The target, the VHS1019 protein, had this sequence: MQTLNEAVSEAVQELSVTKTRLELIHQLGKTCPTLSTPTATRVMAQGEADLFEALNALRANQYDAAAVKLNDVITKVNYLSDTLANSLNPVLQPGEEFASSLKNMIYSVRRDLARSHTNAREYGARLQ

The starting binder, a nanobody numbered sequentially along its chain, had this one: EVQLVESGGGVVQPGGSLRLSCAASGSISSIDDMAWYRQAPGKQRELVALIYNDRPFSSADSVKGRFTISRVNAKDTVYLQMNSLRPEDTALYYCYMYKKGEGTPVAYWGQGTLVTVSS

The site lay on the target's helices. Its Leu24, Leu28, Phe98 and Met105 offered a largely hydrophobic surface to the nanobody's second binding loop, CDR2. Its Val17 and Thr20, with the charged Glu14, Arg21, Arg111, Asp112 and Arg115, faced CDR3, and Arg21 also paired with the binder's Asp33 in CDR1. All structures and binding changes described here were computed rather than measured.

The first variant changed tyrosine 52 to leucine and serine 59 to leucine in CDR2. Tyr52 had rested against the target's Ser101 and Met105, while Ser59 only grazed Gln27, Leu28 and Thr31. The predicted binding verdict was unfavorable. Leu52 kept both partners and Leu59 reached Leu28, but the binder's Leu50 lost Met105. Leucine may have filled the space less well than a flat ring. The starting design remained the parent sequence.

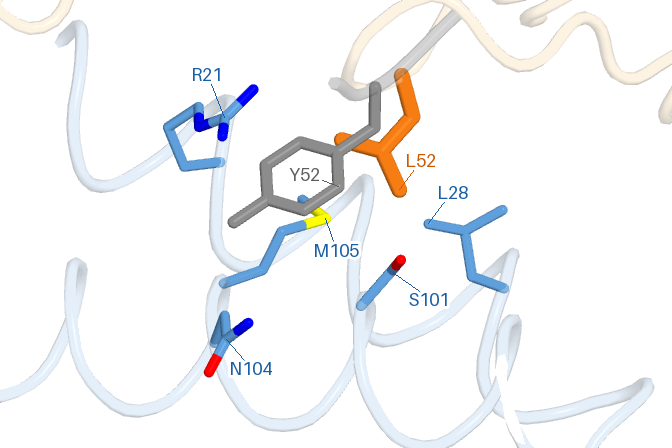
Tyrosine 52 to leucine, with the old side chain gray, the new one orange, and target residues including Ser101 and Met105 blue. Only one of the repeated predictions is pictured each time, with dashes for its possible hydrogen bonds; a bond that most other predictions lack is treated as absent in the text.

Next came phenylalanine 57 to tyrosine in CDR2 and glycine 103 to proline in CDR3. Phe57 had lain against the target's Phe98 and Ser101, and Gly103 had brushed Arg115. Carrying these swaps, the nanobody was predicted to be a stronger binder, and it became the parent sequence. Tyr57 kept Phe98 and hydrogen-bonded to Ser101, Pro103 settled against Arg115, and the binder's Pro105 gained Glu14 and Asp112. Either the added hydroxyl or a stiffer loop could have helped.

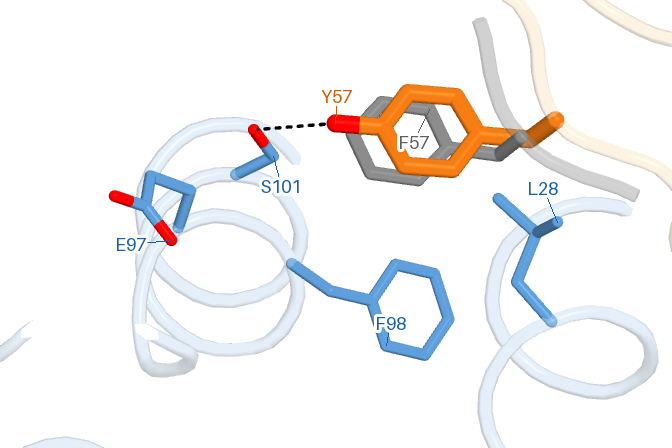
Phenylalanine 57 to tyrosine, beside the target's Leu28, Glu97, Phe98 and Ser101.

In CDR3, tyrosine 98 to arginine was paired with lysine 100 to arginine. Tyr98 had touched the target's Val17 and Arg21; Lys100 had no steady partner in this parent. With both arginines in place, modelled binding was far weaker. The binder shifted, and Arg98 formed a salt bridge with the target's Asp112 and a hydrogen bond to Ser108, but sat near Arg21 and Arg115. Repulsion and lost ring packing probably outweighed the new bonds.

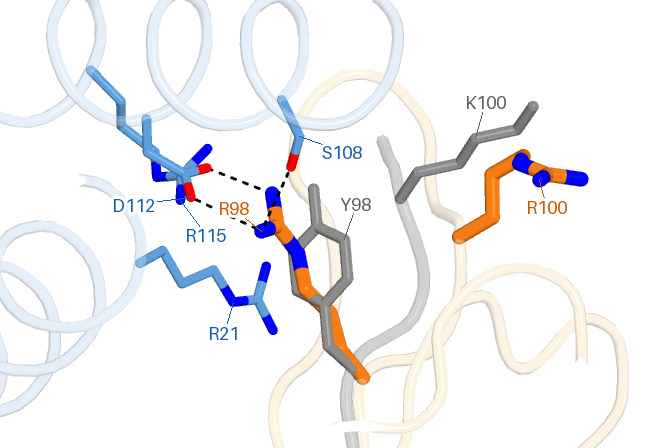
Tyrosine 98 to arginine and lysine 100 to arginine near the target's Arg21, Asp112 and Arg115, with the old binder laid onto the new pose.

Another variant combined tyrosine 57 to leucine with serine 58 to tyrosine. Tyr57 had engaged the target's Phe98 and Ser101, whereas Ser58 had no lasting contact. This variant was expected to bind more tightly, and it became the parent sequence. Leu57 nestled among the target's Leu28, Phe98 and Ser101, Tyr58 covered Leu28 and Thr31, and the binder's Tyr98 gained a hydrogen bond to Asp112. Burying more of the hydrophobic surface was a likely benefit.

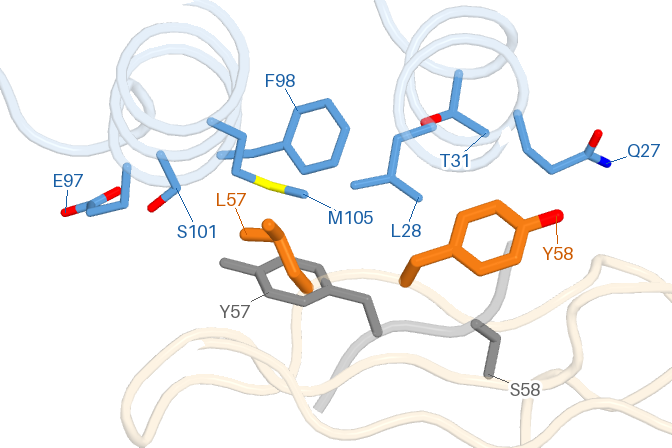
Tyrosine 57 to leucine and serine 58 to tyrosine, with the target's Leu28, Thr31, Phe98 and Ser101.

Leucine 57 to arginine was then tried with threonine 104 to tyrosine. Leu57 had contacted the target's Leu28, Phe98 and Ser101, and Thr104 in CDR3 had touched and hydrogen-bonded to Glu14. The takeaway was that predicted binding deteriorated sharply. Arg57 only skimmed Glu97, Phe98 and Ser101, and Tyr104 met Glu14 without the bond. A charged group was probably a poor replacement for leucine on so nonpolar a patch.

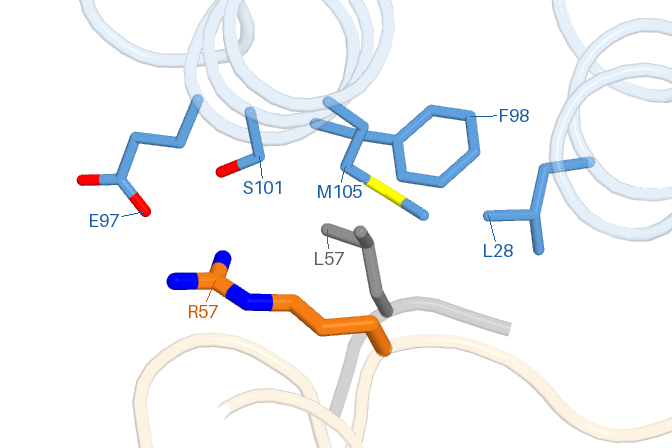
Leucine 57 to arginine, near the target's Leu28, Glu97, Phe98 and Ser101.

The next swaps were tyrosine 52 to asparagine and leucine 57 to glycine. Between them, the old side chains had covered the target's Leu28, Phe98, Ser101 and Met105. For this pair, the computed verdict was unfavorable. Asn52 hydrogen-bonded to Ser101 but left Met105, and Gly57 made no stable contact. The polar bond apparently could not repay the lost packing.

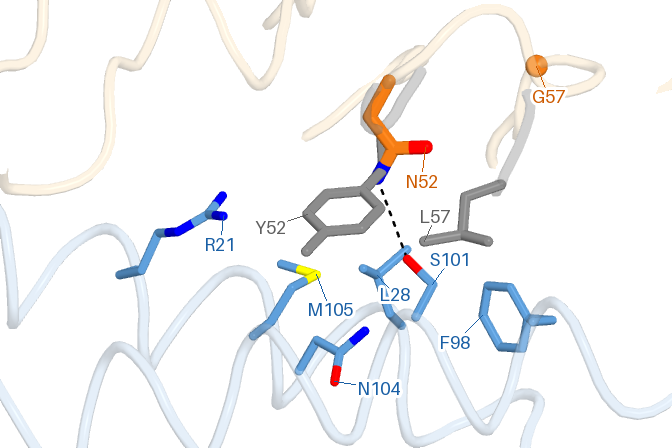
Tyrosine 52 to asparagine and leucine 57 to glycine, with the target's Leu28, Phe98, Ser101 and Met105.

Leucine 50 to glycine in CDR2 came with tyrosine 96 to tryptophan in CDR3. Leu50 had leaned on the target's Leu24, and Tyr96 on Thr20. Carrying both, the nanobody was predicted to be a much weaker binder than the parent sequence. Trp96 reached Thr20 and Leu24, while Gly50 lost touch with the target. Glycine may have left a cavity or loosened its strand, at a cost the larger ring could not offset.

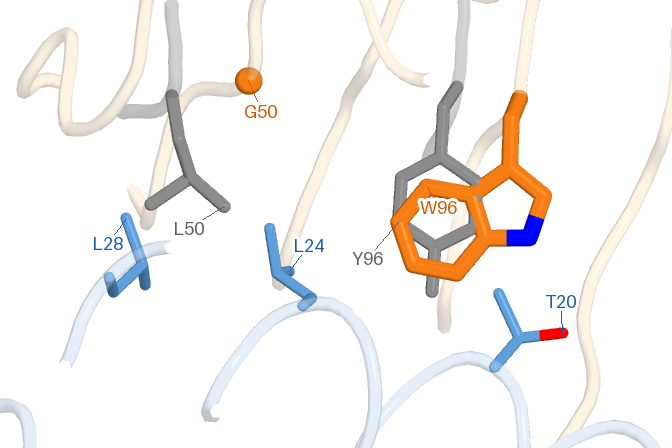
Tyrosine 96 to tryptophan and leucine 50 to glycine, beside the target's Thr20, Leu24 and Leu28.

Tyrosine 52 to phenylalanine was combined with proline 105 to lysine. Tyr52 had met the target's Ser101 and Met105, and Pro105 in CDR3 had met Val17 and Asp112. With these swaps in place, predicted binding was far weaker. The binder could not be placed reliably, so contacts offered no explanation. Losing proline's rigidity was one possibility, though the missing hydroxyl could not be excluded.

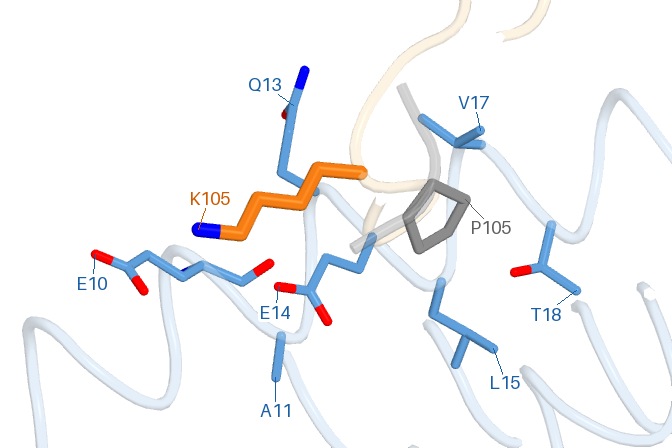
Proline 105 to lysine, laid onto the parent's pose near the target's Glu14, Val17 and Thr18.

Within CDR2, arginine 55 to valine accompanied tyrosine 58 to phenylalanine. Arg55 had lain against the target's Glu97, and Tyr58 against Leu28 and Thr31. This variant was expected to bind less tightly than the parent sequence. Val55 found no regular partner, and Phe58 kept Leu28 but not Thr31. The shorter reach of either side chain may have contributed.

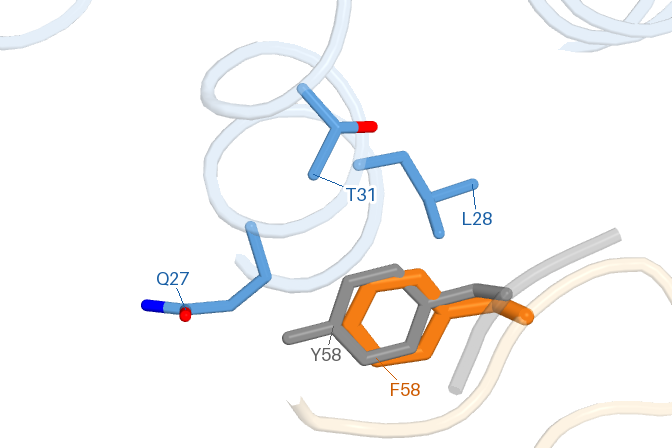
Tyrosine 58 to phenylalanine, beside the target's Gln27, Leu28 and Thr31.

The following variant made two CDR3 swaps, glycine 101 to isoleucine and threonine 104 to valine. Gly101 had grazed the target's Arg111 and Asp112, and Thr104 had hydrogen-bonded to Glu14. In short, computed binding deteriorated greatly. Ile101 made no steady contact, and Val104 touched Glu14 without a hydroxyl to bond with. These changes hardly explained so large a drop; perhaps the loop needed a backbone shape that glycine allowed.

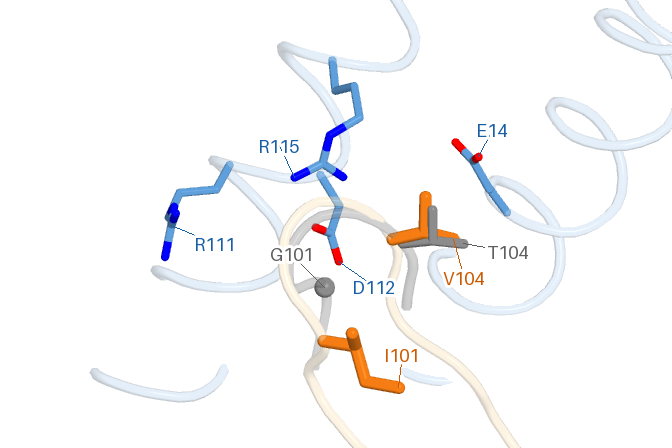
Threonine 104 to valine and glycine 101 to isoleucine, with the target's Glu14, Arg111, Asp112 and Arg115.

Aspartate 33 to tyrosine was tested with tyrosine 52 to methionine. Asp33 had formed the salt bridge to the target's Arg21, and Tyr52 had covered Ser101 and Met105. The predicted verdict was strongly unfavorable. No dependable bound arrangement emerged, leaving the new contacts unknown. Tyrosine could not supply aspartate's negative charge, a plausible cost that was inseparable from the swap at 52.

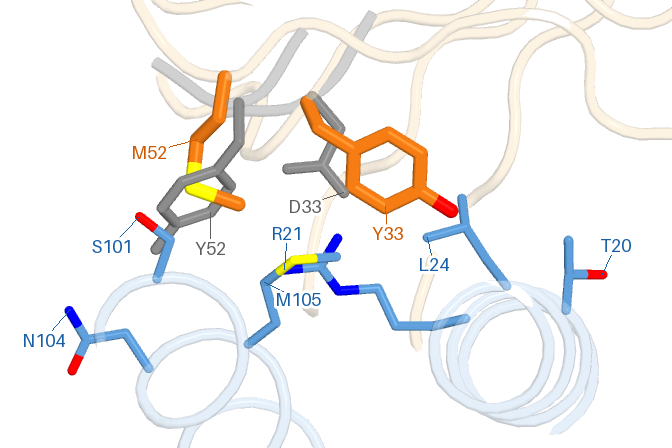
Tyrosine 52 to methionine and aspartate 33 to tyrosine, laid onto the parent's pose near the target's Arg21, Ser101 and Met105.

Then came tyrosine 58 to isoleucine and threonine 104 to glycine. Tyr58 had rested on the target's Leu28 and Thr31, and Thr104 had bonded to Glu14. Carrying this pair, the binder was predicted to be about as strong as the parent sequence, which was retained. Ile58 had no stable partner and Gly104 only brushed Glu14 and Arg115, although the binder's Pro105 gained Glu14. The contacts did not explain the tie, but a gain in one loop might have masked a loss in the other.

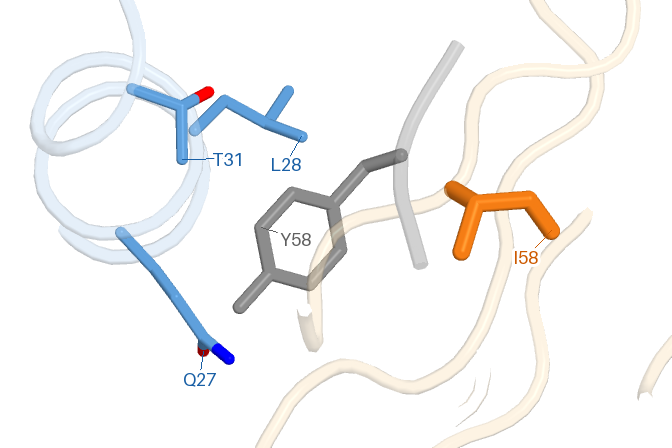
Tyrosine 58 to isoleucine, near the target's Gln27, Leu28 and Thr31.

Tyrosine 98 to phenylalanine was joined by glycine 101 to serine. Tyr98 had touched the target's Val17 and Arg21 and hydrogen-bonded to Asp112, while Gly101 skimmed Arg111 and Asp112. With both in place, modelled binding was weaker. The new ring kept its packing but lost the bond, and the serine found no steady partner. The tyrosine hydroxyl probably mattered, though replacing glycine may also have disturbed the loop.

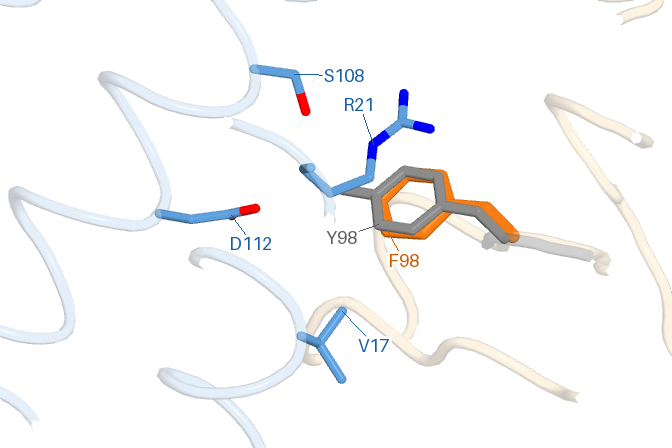
The binder's tyrosine 98 to phenylalanine, with the target's Val17, Arg21, Ser108 and Asp112.

Tyrosine 52 to glutamine was paired with alanine 107 to tyrosine. Tyr52 had lain over the target's Ser101 and Met105, and Ala107 in CDR3 against Val17. This variant was expected to hold the target less tightly than the parent sequence. Gln52 hydrogen-bonded to Ser101 but gave up Met105, and the bulkier Tyr107 still touched only Val17. As with asparagine, an amide seemed a poor substitute for the ring at 52.

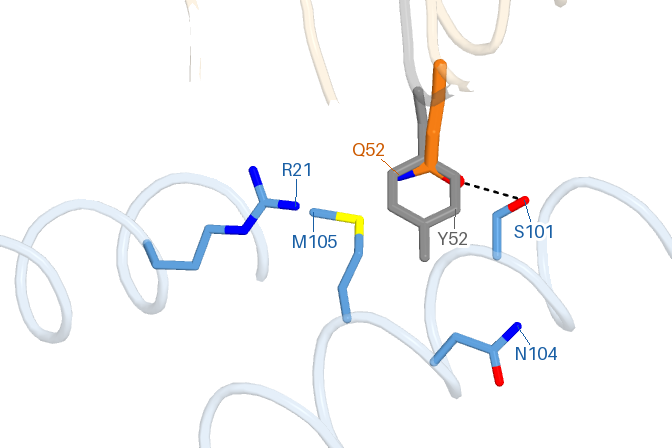
Tyrosine 52 to glutamine, beside the target's Arg21, Ser101, Asn104 and Met105.

Another variant changed proline 103 to glycine and proline 105 to leucine. Pro103 had pressed against the target's Arg115 and bonded to it through the backbone, while Pro105 touched Val17 and Asp112. The upshot was a steep fall in predicted binding. Gly103 kept only the backbone hydrogen bond, and Leu105 kept Asp112 but traded Val17 for Glu14. Without its prolines, the loop was probably more flexible and costlier to hold in its bound shape.

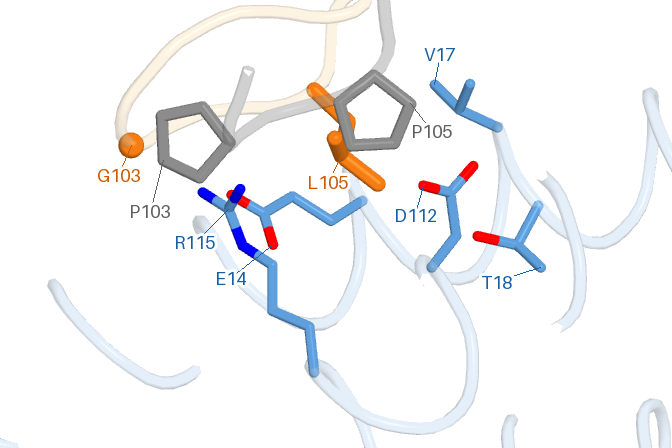
Proline 105 to leucine and proline 103 to glycine, with the target's Glu14, Val17, Asp112 and Arg115.

Tyrosine 58 to tryptophan was tried with threonine 104 to glycine. Tyr58 had contacted the target's Leu28 and Thr31, and Thr104 had bonded to Glu14. The predicted verdict was favorable, and both swaps were kept. Trp58 spanned the target's Leu28 and Phe98 and hydrogen-bonded to Thr31, while Gly104 only grazed Glu14 and Arg115. The variant with isoleucine at 58 had carried the same glycine and merely tied, so tryptophan made the difference between the two, probably by combining a broad ring with a hydrogen-bond donor.

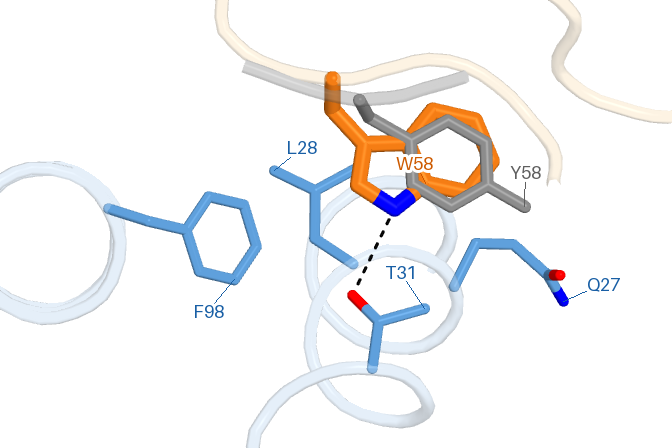
Tyrosine 58 to tryptophan, beside the target's Gln27, Leu28, Thr31 and Phe98.

That variant was the best overall, with a confidently modelled interface and predicted binding far better than at the start. It carried Leu57, Trp58, Pro103 and Gly104 in this sequence: EVQLVESGGGVVQPGGSLRLSCAASGSISSIDDMAWYRQAPGKQRELVALIYNDRPLWSADSVKGRFTISRVNAKDTVYLQMNSLRPEDTALYYCYMYKKGEPGPVAYWGQGTLVTVSS

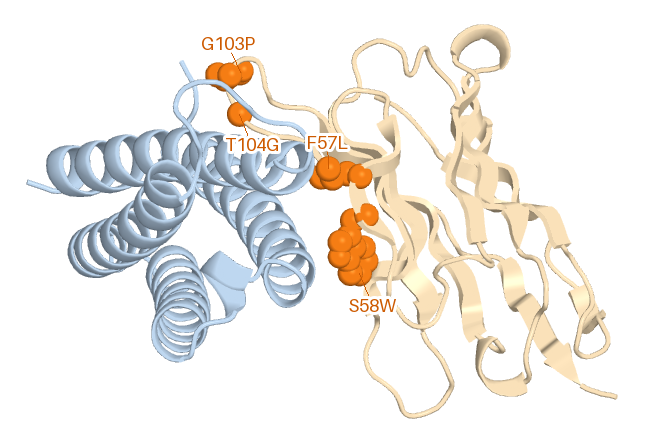
The whole final complex, with the target pale blue, the binder pale orange, and side chains that differ from the start as orange spheres.

For this target, the predictions favored broad hydrophobic coverage from the binder's CDR2: Leu50 on the target's Leu24 and Leu28, Tyr52 over Ser101 and Met105, Leu57 against Phe98, and a large aromatic at 58 that could also bond to Thr31. On the charged side, they favored the binder's acidic Asp33 opposite Arg21, its Tyr98 with a hydroxyl for Asp112, and prolines at 103 and 105. The binder's Tyr96 and Ala107 covered the target's Thr20 and Val17, while position 104 could do without a side chain.

Because swaps came in pairs, most single-position lessons remained inferences. The predictions disfavored variants that put arginine at binder position 57 or 98, cut 50 or 57 down to glycine, or replaced Asp33, Tyr52, Gly101 or the CDR3 prolines. New polar bonds generally did not rescue variants that gave up close packing.